Fitting a nanobody to a charged helical surface

A surface rich in arginine and lysine poses a chemical problem: its charges are well solvated, so a binder must replace the water it displaces with good polar partners while also covering the hydrocarbon between them. Our target, an HNH endonuclease family protein from Nocardia nova, offers such a site, mostly helical and interspersed with leucine, alanine and tryptophan. All structures and binding outcomes here are computed predictions, with no measurements behind them.

Target sequence: MPRAPRKCPAEGCETRITGRAYCPEHTEVWAGSTRGADDAEWRRVRLRVLDRDDGRCWMCRGDGADTVDHLTPKAAGGSDGLDNLAAIHDRAWPHCHRAKTALDRLAMARRWPPDRYRSAIGKLCSDLRKRREIGPR

Starting nanobody sequence: EVQLVESGGGLVQPGGSLRLSCAASDYDLELYSMGWYRQAPGKGREFVAAITFDGNTKYADSVKGRFTISRDNSKNTVYLQMNSLRAEDTAVYYCAATLLTGDGYPYWGQGTQVTVSS

Modelled complex:
């Protein structure tokens, strides 16, 4: 479906964007904390992934992804390679990254086999997509 | 698909107590944040209490100190202990489940009637 352009929400910004939460210039400032992402190289990688994914969250498939997720978390041996990175909602509704982080922590703590983890990820994605269909509260 | 069945509703006098249960099937309760909501006639559904998948609780101001939510993952069951009941607690009570942090799609039970009659 086509996505209409809108104004970047950063104060005073007139840049038009489609799919993204913020324009490239304001992504870090308005997305919140840059904990673990102050490196200029990491900022460039994040912007590249958000551009590659056209701001579409890999979990709920909605617009306005505001950060990048490690599909396999680094704590579980996930790489920083582009094939392990995808756009995701964190501060932006529906906050898919919060749920993904909780799932990753639980799966690691319980040492889930890969099939169980993949099934749980699939269920979470399905539920987040359904959540988007009914909208914010 | 997640199935939730509430029980324990009924008629009780003001000041009395009831314990609601929400039994889950077809899923592992440890993965879910659970909540209780209620709907009085002619009103919207309102939040009562929640317990996250990792055990943190929240309550509506109107029920704090009187209601207690708890979970027993081994029985796939969530409870709402309701003490010091008042007429304004009269409603259909619904159990809800959301995977993990509660940001996802809510699954609902069919509800159980609680009536507090003076």

Numbering runs sequentially along each chain, without an antibody scheme. At the start, the binder's Glu1, Asp28 and Glu30 form salt bridges to basic target residues. Its Leu31 rests on target Trp112 and its Phe53 on target Ala102, while the CDR3 loop reaches target residues from His95 to Ile134. Each change is made to the binder in the best design so far and judged against that design.

With G104A in CDR3, binding is expected to increase. The glycine only grazes target Asp127, Leu128 and Arg131, whereas alanine packs against Asp127 and Leu128, and binder Tyr105 gains contact with target Arg131. The methyl group probably fills a small gap and may steady the loop. This change is kept.

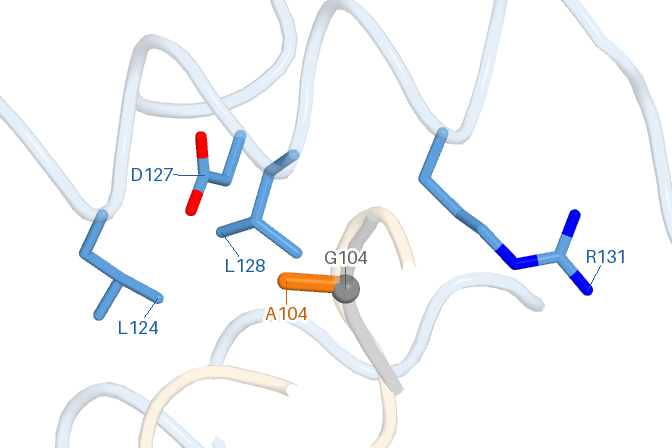
G104A beside target Leu124, Asp127, Leu128 and Arg131, with the old side chain gray, the new one orange and target residues blue. In every panel, a dashed line is a polar contact in that particular model; a bond that most other predictions lack is treated as absent in the text.

In a word, the prediction for L100V in CDR3 is worse. Valine retains leucine's contacts with target Ala102 and Leu103 and adds Ala99. However, binder Ala104 loses its packing, and binder Tyr105 loses a backbone hydrogen bond to target Asp127. The cost seems to fall farther along this version of the loop.

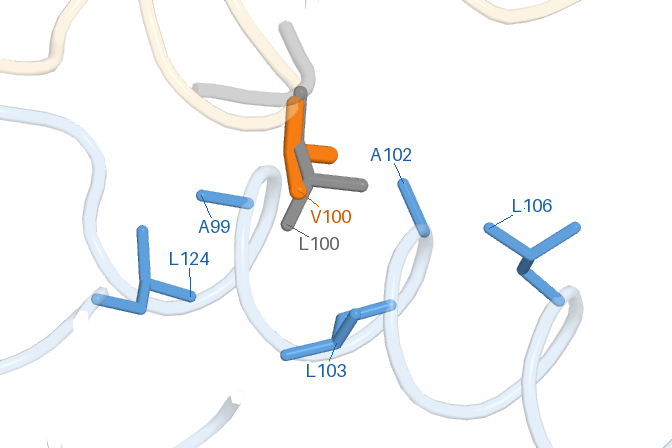
L100V with target Ala99, Ala102, Leu103, Leu106 and Leu124.

For Y27H in CDR1, the predicted verdict is improved binding. Tyrosine only brushes target Lys123 and histidine has no lasting target contact, so the contacts do not explain the gain. The best design so far now carries G104A and Y27H.

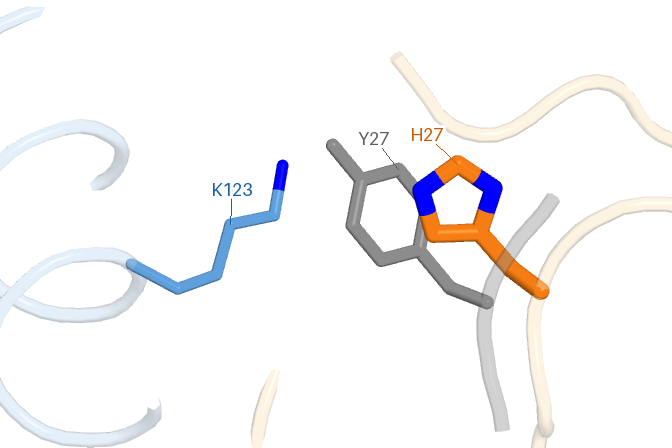
Y27H with target Lys123.

Under L31P in CDR1, predicted affinity drops sharply. Leucine lies against target Trp112, but with proline the binder cannot be placed reliably. Proline is shorter, restricts the backbone and lacks an amide hydrogen, so it may spoil both the packing and the loop's shape.

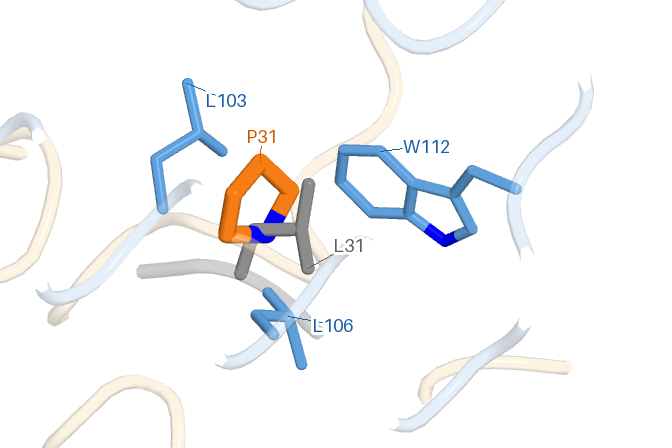
L31P with target Leu103, Leu106 and Trp112.

For P106Q in CDR3, the model expects binding to fall steeply. Proline skims target Arg131 and Ile134, and glutamine just as lightly touches Asp127 and Arg131. Yet the binder shifts, gaining CDR1 salt bridges while losing CDR3 contacts present in the best design so far: binder Thr101 packed on target Arg98, binder Asp103 paired with that arginine, and binder Ala104 against target Asp127. Proline's rigidity probably helps shape the loop.

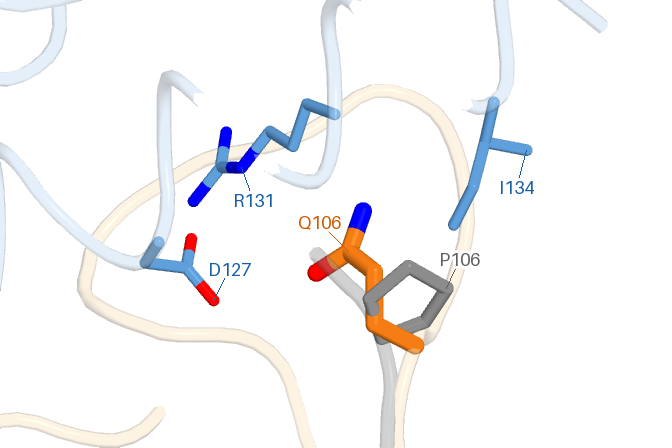
P106Q with target Asp127, Arg131 and Ile134.

Once E30Y is made in CDR1, binding is expected to decrease greatly. Glutamate's salt bridge to target Arg110 gives way to tyrosine packing on target Leu106. The binder moves, and the same CDR3 contacts go. A neutral ring appears to be a poor substitute for an acid beside this arginine.

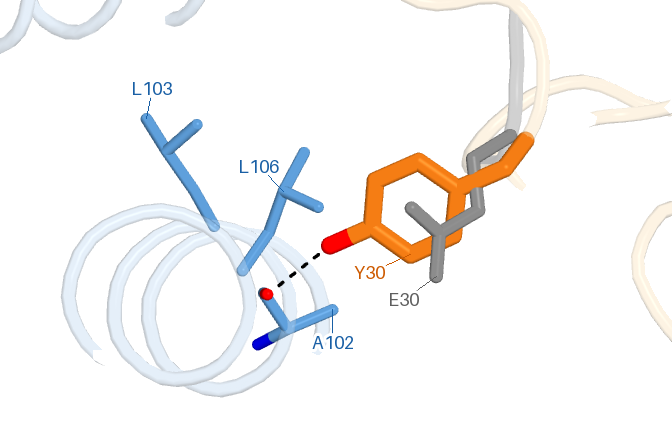
E30Y with target Ala102, Leu103 and Leu106, the old binder laid onto the new pose.

Y105W in CDR3 is, in a word, predicted to be worse. Tyrosine lies along target Asp127, Lys130, Arg131 and Ile134, its backbone hydrogen-bonded to that of Asp127. Tryptophan hardly reaches Ile134, and CDR3 lets go of target Arg98, although CDR1 gains salt bridges. The larger ring apparently cannot settle into the same place.

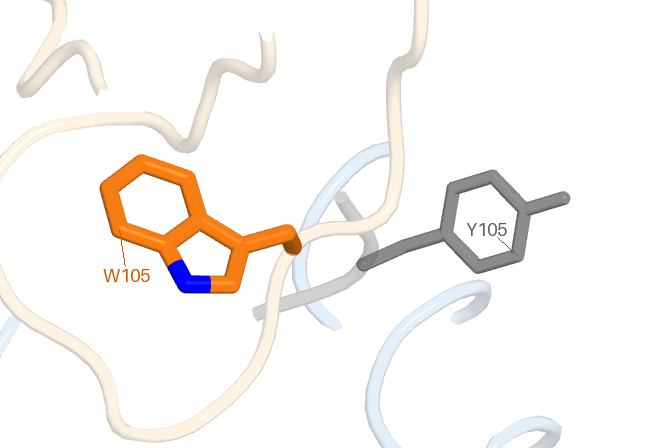
Y105W, the old binder laid onto the new pose, with no target residue near enough to draw.

The call on D103W in CDR3 is much weaker predicted binding. Aspartate pairs with target Arg98, while tryptophan finds no stable partner, and binder Thr101 and Ala104 lose their packing. Removing the charge and adding bulk may both contribute.

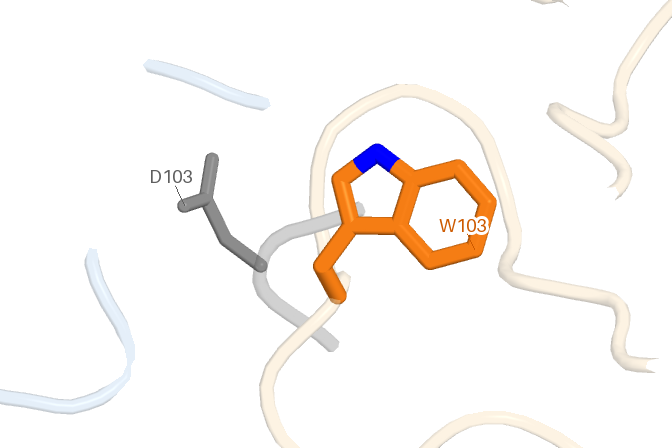
D103W, the old binder laid onto the new pose, with no target residue near enough to draw.

Under Y105A, predicted affinity goes far down. Alanine gives up tyrosine's packing and backbone hydrogen bond, keeping only a glancing contact with target Arg137 as the binder shifts. New CDR1 salt bridges again fail to compensate. Since tryptophan costs less, an aromatic ring here may help support the loop.

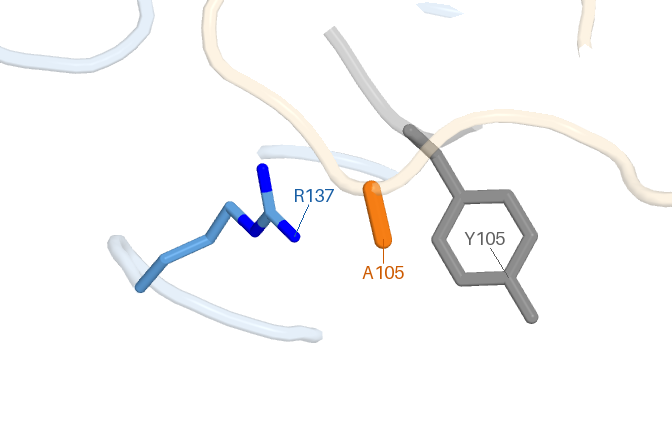
Y105A with target Arg137, the old binder laid onto the new pose.

For E30K, F53G, L99Y and L100R together, the model expects a large fall in binding. No dependable pose emerges. Previously, binder Glu30 paired with target Arg110, binder Phe53 in CDR2 covered target Ala102 and Leu106, and the binder's leucines met target Leu103, Lys123 and Leu124. Adding positive charge against a basic surface while stripping hydrophobic packing is plausibly costly, but no single change can be blamed.

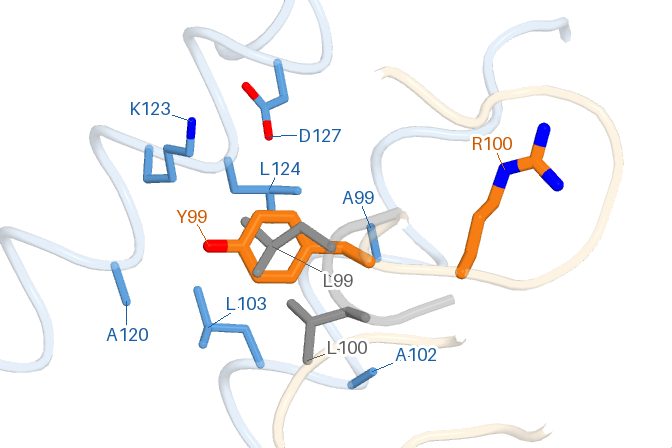
L100R and L99Y laid onto the earlier design's pose, with target Ala99, Ala102, Leu103, Ala120, Lys123, Leu124 and Asp127.

Once L31G, L99K, L100I and Y107F are combined, binding is expected to decrease greatly. The binder's position is again uncertain. Glycine removes the side chain that covered target Trp112, lysine brings positive charge near target Lys123, and isoleucine reshapes the side chain facing target Leu103. Phenylalanine lacks the hydroxyl of binder Tyr107, which hydrogen-bonds to target Lys123, Asp127 and Lys130. These effects cannot be separated.

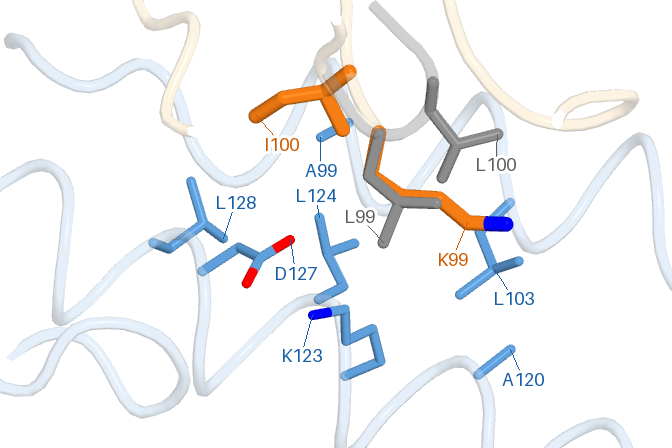
L100I and L99K laid onto the earlier design's pose, with target Ala99, Leu103, Ala120, Lys123, Leu124, Asp127 and Leu128.

Put briefly, the prediction for A104Y is far worse. Alanine sits against target Asp127 and Leu128, whereas tyrosine reaches Trp93, Arg131, Ile134 and Arg137. The binder shifts, losing its hold on target Arg98 and the backbone bond from binder Tyr105. A space that suits a methyl group seems too tight for a ring.

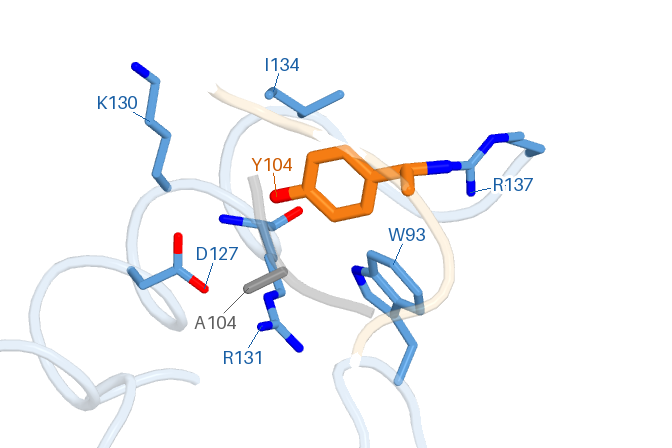
A104Y with target Trp93, Asp127, Lys130, Arg131, Ile134 and Arg137, the old binder laid onto the new pose.

For Y107H in CDR3, the predicted verdict is weaker binding. Histidine preserves the packing and hydrogen bond with target Asp127 but loses tyrosine's bonds to target Lys123 and Lys130. Its shorter reach is a likely cause.

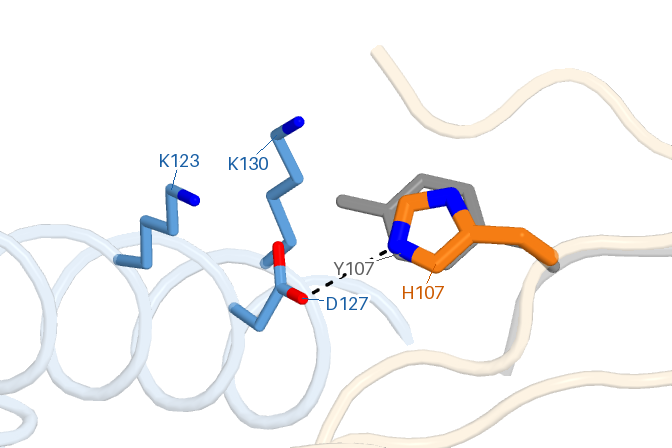
Y107H with target Lys123, Asp127 and Lys130.

Under D103S, predicted affinity goes down. Serine trades the salt bridge with target Arg98 for a hydrogen bond to the backbone of target Pro94, and binder Thr101 comes off Arg98. A small polar residue costs less than tryptophan, but the acid appears to suit this basic neighborhood best.

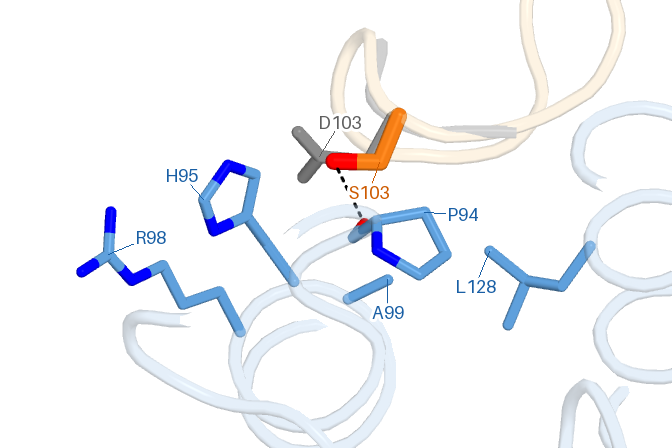
D103S with target Pro94, His95, Arg98, Ala99 and Leu128.

For Y32S, L100I, A104Y and Y107M together, the model expects binding to fall steeply. It finds no convincing placement. Binder Tyr32 in CDR1 only grazed target Lys123, while the other changes alter packing on target Leu103, Asp127 and Leu128 and remove binder Tyr107's hydroxyl. A104Y is very costly alone, but the others' shares are unknown.

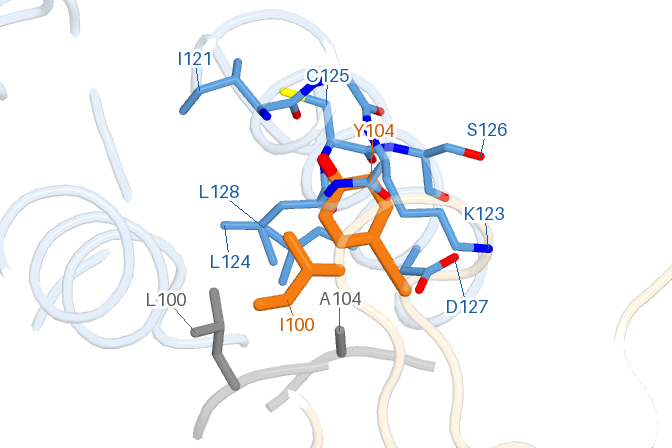
A104Y and L100I laid onto the earlier design's pose, with target residues Ile121 through Leu128.

With L99F in CDR3, binding is expected to decrease greatly. Phenylalanine keeps leucine's contacts with target Lys123 and Leu124, adds Ala120 and Asp127, and makes a backbone hydrogen bond to target Arg131. But the binder shifts, taking its Phe53 off target Ala102 and CDR3 off target Arg98. The ring may find room only at its neighbors' expense.

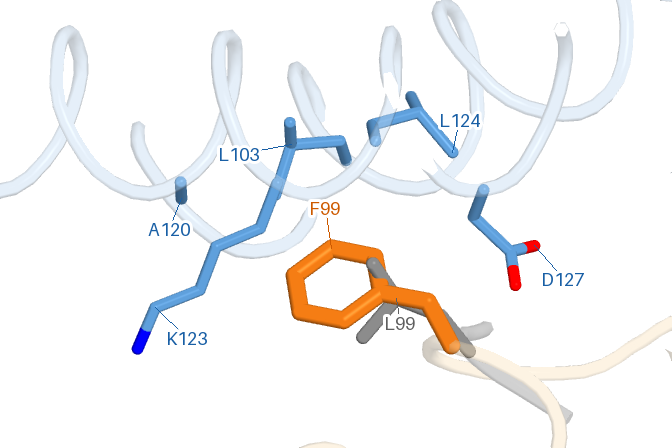
L99F with target Leu103, Ala120, Lys123, Leu124 and Asp127.

In a word, the prediction for T98A, L99I, L100V and Y105F together in CDR3 is better. The binder shifts, and its Ala98 brushes target Asp127 and Arg131, where threonine had no lasting contact. Binder Ile99 keeps leucine's packing on target Lys123 and Leu124, adds Asp127, and makes backbone hydrogen bonds to Asp127 and Arg131. Binder Val100 extends from target Leu103 to Ala99 and Ala102, while binder Phe105 retains only a light touch on target Ile134.

CDR1 gains salt bridges, although binder Ala104 leaves target Asp127 and Leu128 and binder Tyr107 loses its bond to target Lys123. Since L100V alone fares worse, the changes may work together to reseat the loop. None can be credited individually, and all are kept.

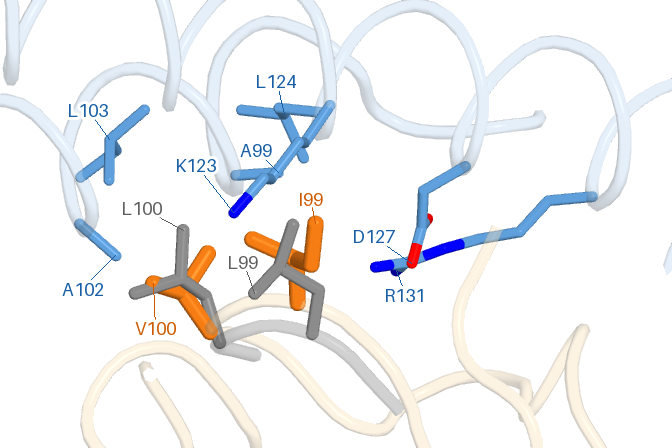
L99I and L100V with target Ala99, Ala102, Leu103, Lys123, Leu124, Asp127 and Arg131.

The best design overall carries Y27H, T98A, L99I, L100V, G104A and Y105F. It is predicted to bind far better than the starting nanobody, and its interface is modelled with confidence.

Its sequence: EVQLVESGGGLVQPGGSLRLSCAASDHDLELYSMGWYRQAPGKGREFVAAITFDGNTKYADSVKGRFTISRDNSKNTVYLQMNSLRAEDTAVYYCAAAIVTGDAFPYWGQGTQVTVSS

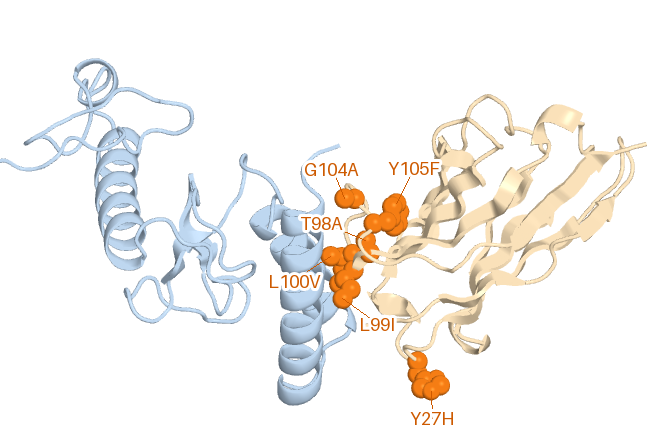
The whole final complex, with the target pale blue, the binder pale orange and side chains that differ from the start as orange spheres.

The predictions favor acids facing the target's basic residues: binder Glu1 to Lys130, Asp26 to Lys123, Asp28 to Arg116, and Glu30 to Arg110 and Arg116. They also favor hydrophobic cover, with binder Leu31 on target Trp112 and Ala120, and binder Phe53 on target Ala102 and Leu106.

In CDR3, the favored residues at binder positions 99 and 100 are aliphatic, covering target Leu124 and Leu103, while the backbone at 99 and binder Thr101 hydrogen-bond to target Arg131. Binder Asp103 and a small Ala104 are preferred, though both end up against target Trp93, so their earlier partners appear dispensable. Position 105 seems to suit tyrosine or, in the combined design, phenylalanine. Binder Pro106 and Tyr107 lie along target Asp127 and Lys130, supplying rigidity and polar reach.

The predictions argue against large rings at binder positions 99, 103 and 104, proline at 31, and replacing Glu30 or Pro106. Added positive charge is suspect too, though it appears only alongside other changes. Extra CDR1 salt bridges also turn up in many weaker designs, so they seem to help only when CDR3 fits as well.